The target is a bacterial 5-carboxymethyl-2-hydroxymuconate isomerase.

Target sequence: MPHIIVEYSKNLEAGHAIQPMIEKMHAALAQEGVDQSRIKTRAIALDHYVVGDKGNAGAMCHITLLLLEGRDDATKNKYGAPLHEIAVQTLSSKALSVAVTLEVRDMQAASYLV

Starting antibody Fv: VH: QVQLQQSDAELVKPGASVKISCKASGYNIDDLLLHWAKQKPEQGLEWIGYIVPYYGDTKYNEKFKGKATLTADKSSSTAYMQLNSLTSEDSAVYFCKRFIIAHWGQGTTLTVSS VL: DIQMTQSPASLSVSVGETVTITCRASENNGNSLAWYQQKQGKSPQLLVYALNFLGDGVPSRFSGSGSGTQYSLKINSLQSEDFGSYYCQHQHGDHTTFGGGTRLEIK

Folding the sequences together gives this model.
């Protein structure tokens, strides 16, 4: 039951199509062999953010991929890498440097309810 | 924005080895998963394997175990495929590619001729 | 290992016709199916991924579909630039398998 959660600074909306970006992420994870019907993907615009030493003049996008536990680190990287690159390519800008990060986290099977 | 630049065409003798390179620009190779594929003249595509450069982990099509060795050099953002004990059956165009929506490398033509 | 059987191997058609190319997988492995177009001497170009998502810049006359072990690429109202070779690709676990290809030629 994978979840793709994208948190991004609102200053990115003026120049970028966020909905198409997360649709690509959803499909890219499915293409890696994850059952598409089980993937839930969302984006959250952040009104309030501080990016390193640039404060709110900076830009950020952080992607959390939640997976049920049991996959090894190489498999987690395989699933995460396309999501990170989609964000890097979509959000690249000559005018605004964007910090794009991704982390894969395990969900505990015993406490995940459906 | 991410470009995959492959090494130039090679003409080699049977029994030799060759090392084909695939250099990534515009992205950190540690954040990539790189596949390699073979295409003989007027024939279909055949998957060789992939490498996860961050961990150095590889997976191979069983047909290419012992024939191909995939490596990556993080400092030069370059992946390599070495082909050993070359025969005329190894004459082909070899491609590197990233995840599904990324562009392929331009291909490297290998000719094995006595 | 999953086998991918692609058909037809070649097809002669005219501009304006509608074409369907199929791939069959030896096992059902979800919707991890993609389609590529390849012009002679060029790298493959993505058309469709995750069964039915169009790649960037791909005309809407292309569509993908399928279920179980059978998958199709449909090209409506062929254009002269659509002639070339087409390949399906399936991802199953850590392994990738390509179909044998379809050569689409001008009648």
């Amino acid at each position: 039951m994978p979840h793709i959660i994208v948190e991004y600074s609102k200053n990115l909306e003026a120049g970028h199509a966020i909905q198409p970006m997360i649709e690509k992420m959803h499909a890219a994870l499915a293409q890696e062999g994850v059952d598409q019907s089980r993937i839930k993907t969302r984006a959250i615009a952040l009104d309030h953010y501080v990016v390193g030493d640039k404060g709110n003049a900076g830009a950020m996008c952080h992607i959390t991929l939640l997976l049920l536990e049991g996959r090894d680190d190489a498999t987690k990287n395989k699933y995460g890498a396309p999501l990170h690159e989609i964000a890097v390519q979509t959000l690249s800008s000559k005018a605004l440097s964007v910090a794009v990060t991704l982390e894969v986290r395990d969900m505990q099977a015993a406490s995940y309810l459906v | 924005q991410v470009q995959l630049q492959q090494s130039d065409a090679e003409l080699v003798k049977p029994g030799a080895s060759v090392k084909i390179s695939c250099k990534a620009s515009g992205y950190n190779i540690d954040d990539l998963l790189l596949h390699w594929a073979k295409q003989k003249p007027e024939q279909g595509l055949e998957w060789i394997g992939y490498i996860v450069p961050y961990y150095g982990d590889t997976k191979y099509n069983e047909k290419f175990k012992g024939k191909a060795t995939l490596t990556a050099d993080k400092s030069s953002s370059t992946a390599y495929m070495q082909l050993n004990s070359l025969t005329s059956e190894d004459s082909a165009v070899y491609f590197c590619k990233r995840f599904i929506i990324a562009h392929w490398g331009q291909g490297t033509t290998l000719t094995v001729s006595s | 290992d999953i086998q991918m059987t692609q058909s037809p191997a070649s097809l002669s058609v005219s501009v304006g016709e509608t074409v369907t190319i199929t791939c069959r997988a030896s096992e059902n492995n979800g919707n991890s199916l993609a389609w590529y177009q390849q012009k002679q001497g060029k790298s493959p170009q993505l058309l469709v991924y995750a069964l039915n998502f169009l790649g960037d810049g791909v005309p809407s006359r292309f569509s993908g579909s399928g279920s179980g072990t059978q998958y199709s690429l449909k090209i409506n109202s062929l254009q002269s630039e659509d002639f070339g070779s087409y390949y399906c690709q399936h991802q199953h676990g850590d392994h990738t398998t390509f179909g044998g290809g379809t050569r689409l030629e001008i009648k």

All structures and binding changes described here are computed predictions, not experimental measurements.

Trial 1 makes the change H:F99H in CDR-H3. (H: and L: mark the antibody's heavy and light chains, each numbered sequentially; target residues have no prefix.) The phenylalanine rests against P82 and E85 on a target helix. The result is a large predicted loss, and the starting design remains the current lead. No reliable bound structure emerges, but histidine is smaller and more polar, so it may cover this helical surface poorly.

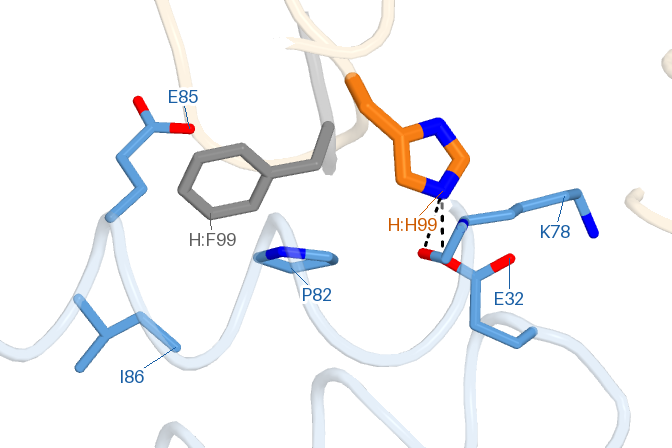
H:F99H near P82, E85 and I86, with the old side chain in gray, the new one in orange and target residues in blue. Only one of the repeated predictions is pictured each time, with dashes for its possible hydrogen bonds; the text counts only contacts that most of the models share.

Trial 2 tries H:Y55L in CDR-H2, where the tyrosine lies across D73, A74 and N77. Predicted binding is greatly improved, and this design becomes the current lead. Leucine touches only D73, but its neighbors pick up contacts: H:Y50 with K78, H:V52 with A74, and H:K59 through a salt bridge to D72. Elsewhere, L:S32 loses its hydrogen bond to the G33 backbone. The smaller side chain probably lets the whole loop settle closer to the target.

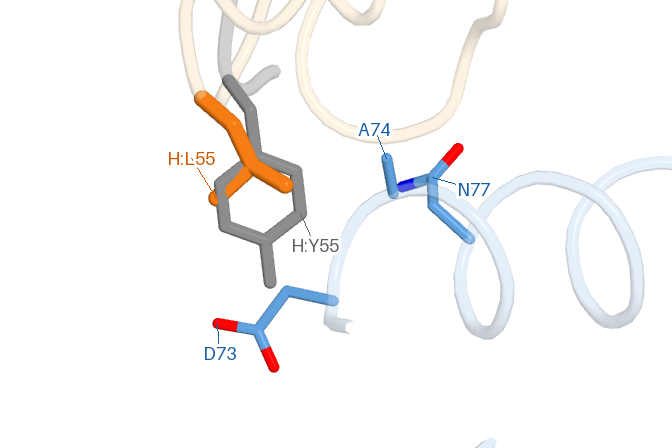
H:Y55L beside target residues D73, A74 and N77.

Trial 3 combines H:R98K, L:L33I and L:Y49N. In the current lead, H:R98 forms a salt bridge with E85, the backbone of L:L33 hydrogen-bonds to Q31, and the framework residue L:Y49 touches A27, A28 and Q31. The combination is computed to be strongly unfavorable and is dropped. The antibody cannot be placed with confidence. Lysine's different reach or the missing tyrosine ring could matter, though no single change can be blamed.

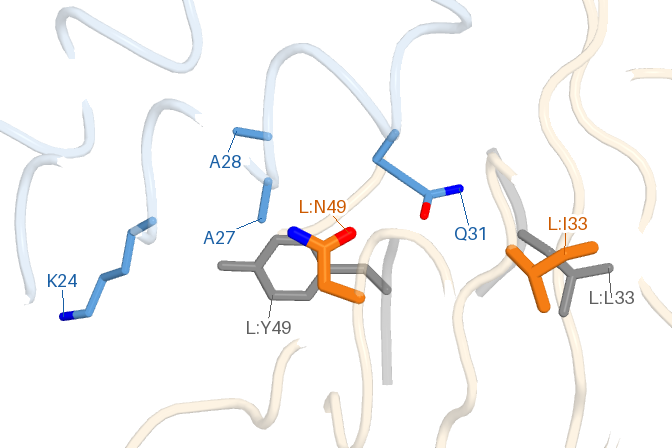
L:Y49N and L:L33I with K24, A27, A28 and Q31.

In trial 4, L:D94H replaces the CDR-L3 aspartate that forms a salt bridge with K78. Predicted binding is reduced, so the aspartate stays. Histidine only grazes D72, T75 and K78. Being mostly uncharged, it likely cannot replace the attraction between a carboxylate and the target's lysine.

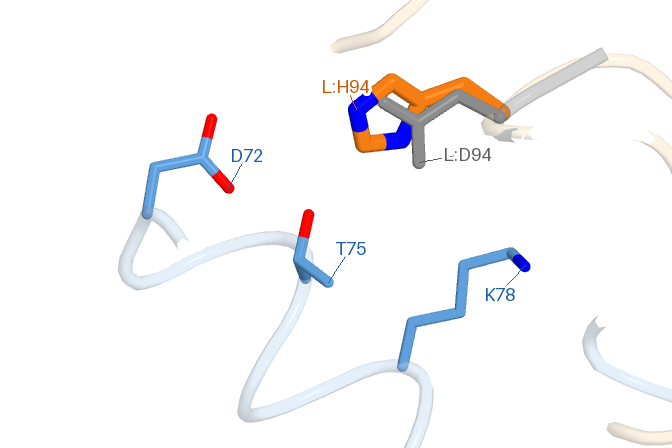
L:D94H alongside D72, T75 and K78.

Trial 5 tests L:L33N in CDR-L1, at the leucine whose backbone bonds to Q31. The change is predicted to diminish binding and is not kept. Asparagine makes only faint contact with Q31, and L:F53 loses its packing against K24. The leucine side chain may help hold the loop in position, which would explain why a backbone bond suffers when it is replaced.

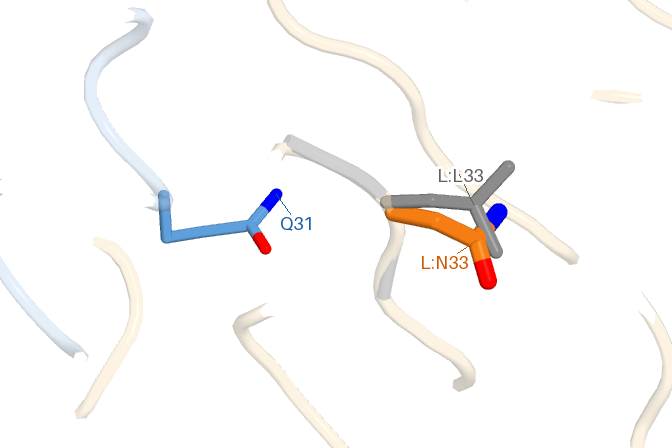
L:L33N next to the target's Q31.

Trial 6 introduces L:A50L in CDR-L2. The alanine sits against A27 and also hydrogen-bonds to Q31 through its backbone. A large predicted loss follows, leaving the current lead in place. The antibody is modelled in a different orientation, with the leucine against P82 and I86. There is probably too little room beside A27 for the larger side chain.

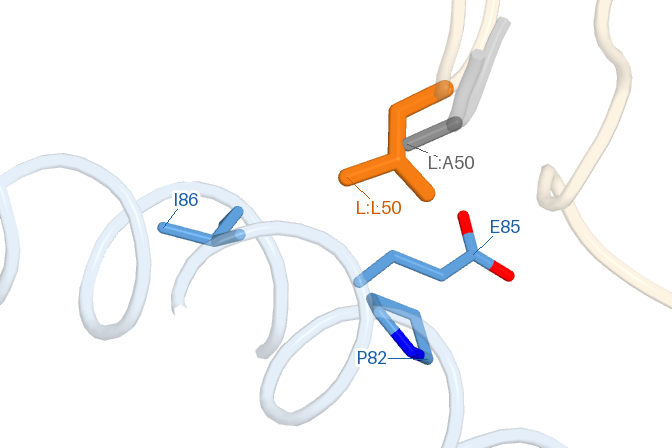
L:A50L near P82, E85 and I86, with the old binder superimposed on the variant's pose.

Trial 7 makes the change L:G93D, at a CDR-L3 glycine whose backbone hydrogen-bonds to K78. It is predicted to be roughly neutral, and the current lead keeps its glycine. Aspartate preserves the backbone bond but adds no salt bridge. Placing an acid near a lysine is apparently not enough to pair their charges.

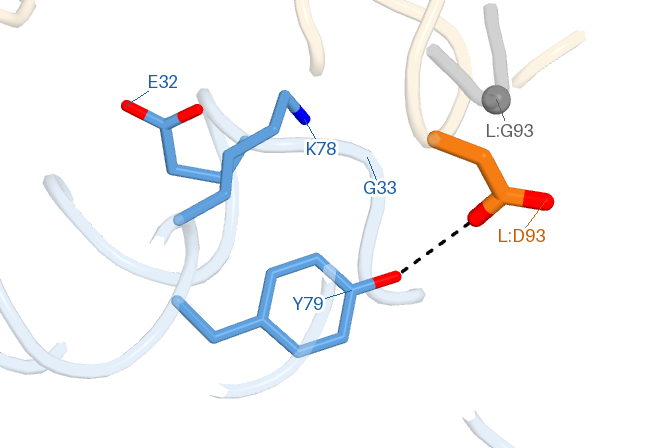
L:G93D among E32, G33, K78 and Y79.

Trial 8 returns to the aspartate paired with K78, this time with L:D94S. Predicted binding is sharply reduced, and the change is discarded. Serine makes no lasting contact with the target. Together with the histidine result, this suggests that polarity alone is insufficient here and that the negative charge matters.

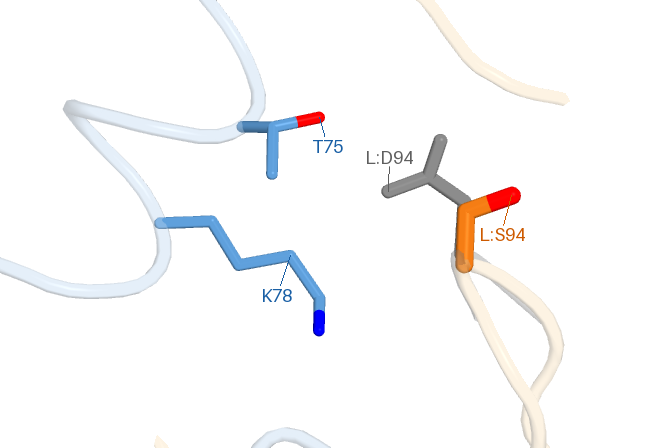
L:D94S with target residues T75 and K78.

Trial 9 brings together H:L32F, H:Y50H and L:S32T. Beforehand, H:L32 just brushes N77 and H:Y50 leans on K78, while L:S32 lies against Q31 and hydrogen-bonds to both Q31 and the A30 backbone. The set is predicted to be highly deleterious and is left behind. With no dependable model of the complex, crowding from the larger residues cannot be told apart from lost packing at K78.

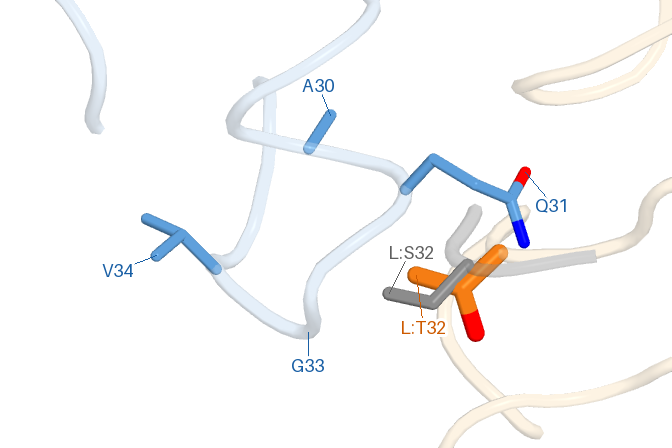
L:S32T beside A30, Q31, G33 and V34.

Trial 10 tries H:V52Q, at a CDR-H2 valine nestled against A74 and N77. The outcome is a large predicted loss, so valine is retained. No trustworthy bound arrangement is found. A long, polar glutamine plausibly fits badly in a space that suits a compact hydrophobic group.

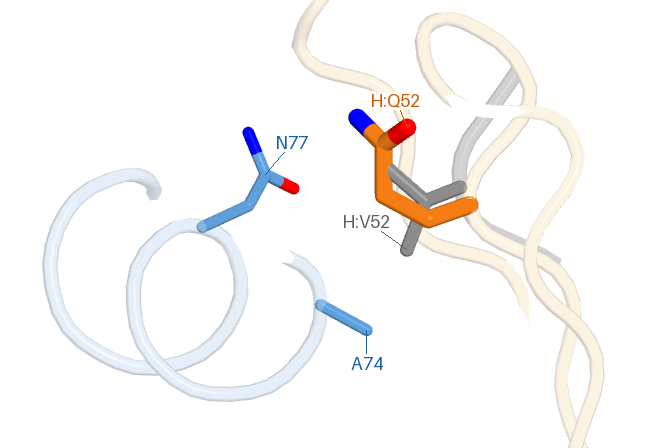
H:V52Q near A74 and N77.

In trial 11, L:G93P revisits the glycine whose backbone bonds to K78. This is computed to be strongly unfavorable, and the current lead stands. The bond to K78 survives, while L:F53, in another loop, loses contact with E23 and K24. The local contacts do not explain the result. Since aspartate is tolerated here, the likelier problem is proline's restricted backbone, which may shift how the light chain sits.

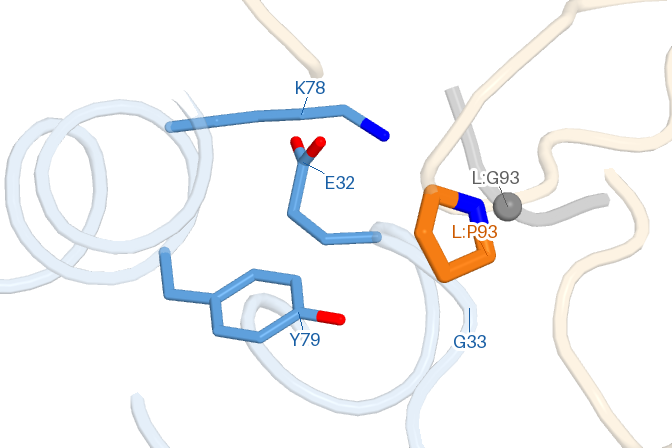
L:G93P with E32, G33, K78 and Y79.

Trial 12 groups L:L33T, L:Y49N and L:F53Y. The original residues all face one target helix: L:L33 bonds to Q31, L:Y49 touches A27, A28 and Q31, and L:F53 covers E23, K24 and A27. Together the changes are predicted to diminish binding greatly, and none is carried forward. The bound structure is uncertain. As in trial 3, both L:L33 and L:Y49 are replaced, so a disturbed fit around Q31 is a reasonable guess.

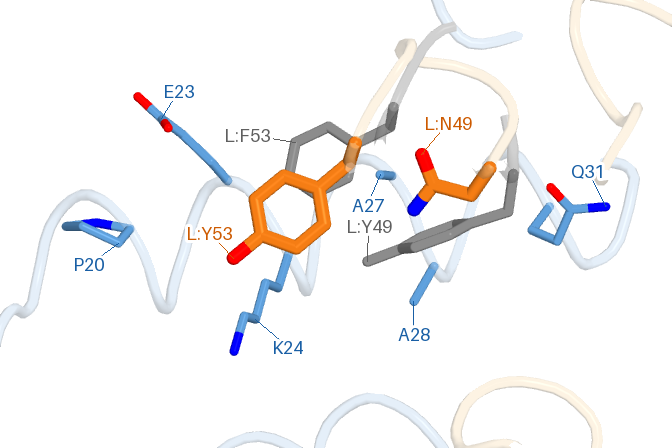
L:F53Y and L:Y49N facing E23, K24, A27, A28 and Q31.

Trial 13 combines H:Y54K, L:F53V and L:Q91S. H:Y54 has no stable target contact, L:F53 lies over E23, K24 and A27, and L:Q91 touches E32. The result is a predicted gain, and all three changes enter the current lead.

H:K54 still makes no consistent contact, L:V53 only skims A27, and L:S91 stays against E32. Farther away, H:Y27 gains packing and a hydrogen bond with H84, plus a hydrogen bond to the E85 backbone, contacts also seen in the starting design. Meanwhile H:F99 loses A81, and L:Y49 loses A28 and Q31. The antibody may be settling toward H84 and E85, but the benefit cannot be assigned to any one change.

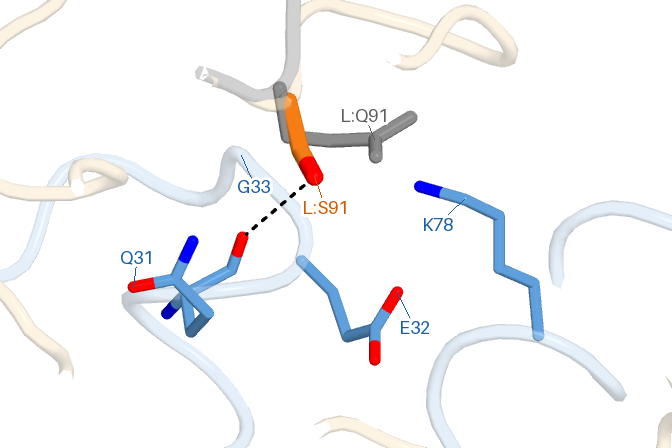
L:Q91S among Q31, E32, G33 and K78.

Trial 14 makes the change H:L55F, at the leucine that touches D73. Predicted binding is much reduced, so leucine stays. Phenylalanine contacts N77 instead. L:Y49 regains Q31, but H:Y27 loses its packing on H84 and its bond to the E85 backbone. Both tyrosine and phenylalanine fare worse than leucine here, which points to the bulky ring, more than the hydroxyl, as the likely obstacle.

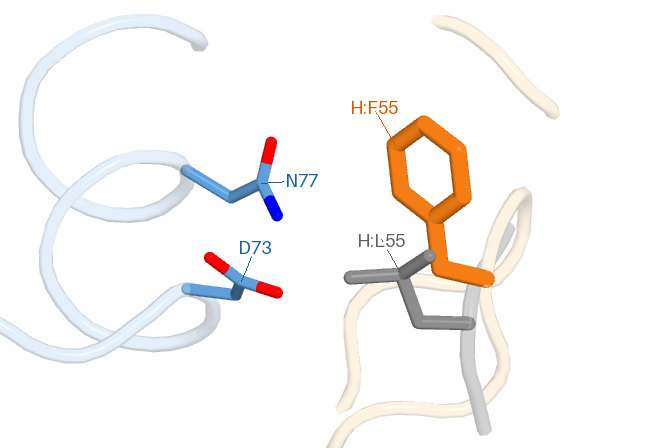
H:L55F alongside D73 and N77.

Trial 15 tests H:L33F, H:K59Q and L:A34S. In the current lead, H:L33 presses against K78, H:K59 forms a salt bridge with D72, and L:A34 lightly touches Q31. The combination is computed to be highly unfavorable and is not adopted. No convincing complex is predicted. Glutamine removes the charge that pairs with D72, and phenylalanine may crowd K78, but their effects are not separated.

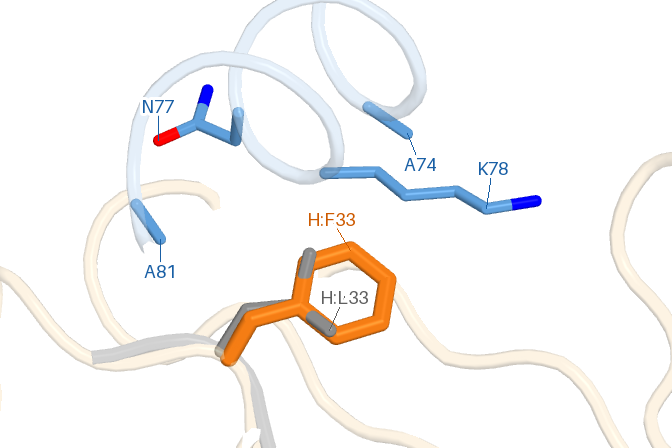
H:L33F near A74, N77, K78 and A81.

The best design overall comes from trial 13. It carries H:Y54K, H:Y55L, L:F53V and L:Q91S, with a confidently modelled interface and a large predicted gain over the start.

Final sequence: VH: QVQLQQSDAELVKPGASVKISCKASGYNIDDLLLHWAKQKPEQGLEWIGYIVPKLGDTKYNEKFKGKATLTADKSSSTAYMQLNSLTSEDSAVYFCKRFIIAHWGQGTTLTVSS VL: DIQMTQSPASLSVSVGETVTITCRASENNGNSLAWYQQKQGKSPQLLVYALNVLGDGVPSRFSGSGSGTQYSLKINSLQSEDFGSYYCQHSHGDHTTFGGGTRLEIK

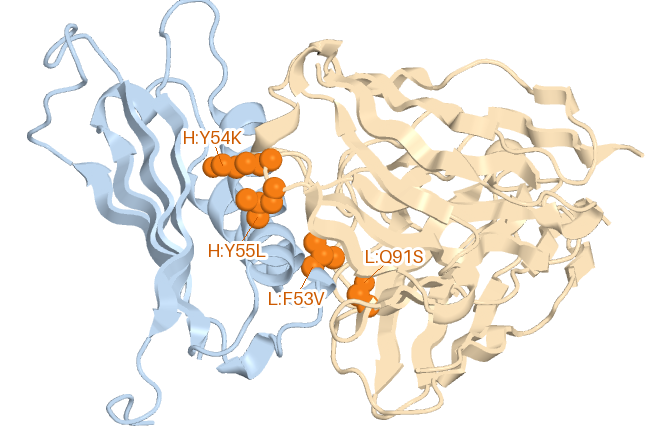
The whole final complex, with the target in pale blue, the binder in pale orange and the side chains that differ from the start as orange spheres.

The predictions favor a binder that spans two largely helical stretches of this target. Along D72 to V88, they favor phenylalanine at H:99 against P82, E85 and I86, and modest aliphatic side chains in CDR-H2: valine at H:52 and leucine at H:55. Around these, the best design keeps H:Y27 on H84, H:L33 and H:Y50 on K78, and the positive charges of H:K59 and H:R98 opposite D72 and E85, though none of these is tested alone. Aspartate is preferred at L:94, where it pairs with K78 in earlier designs and hydrogen-bonds to T75 in the final one.

Along K24 to Q36, the modelled interface centers on Q31, held by the backbones of L:S32, L:L33 and L:A50. Here the predictions favor leucine at L:33 and a small alanine at L:50, while the ring at L:53 can be given up, at least alongside the other changes of trial 13. They argue against aromatic rings at H:55, bulk at L:50, proline at L:93, removing the charge at L:94, and polar replacements for H:V52, H:F99 or L:L33.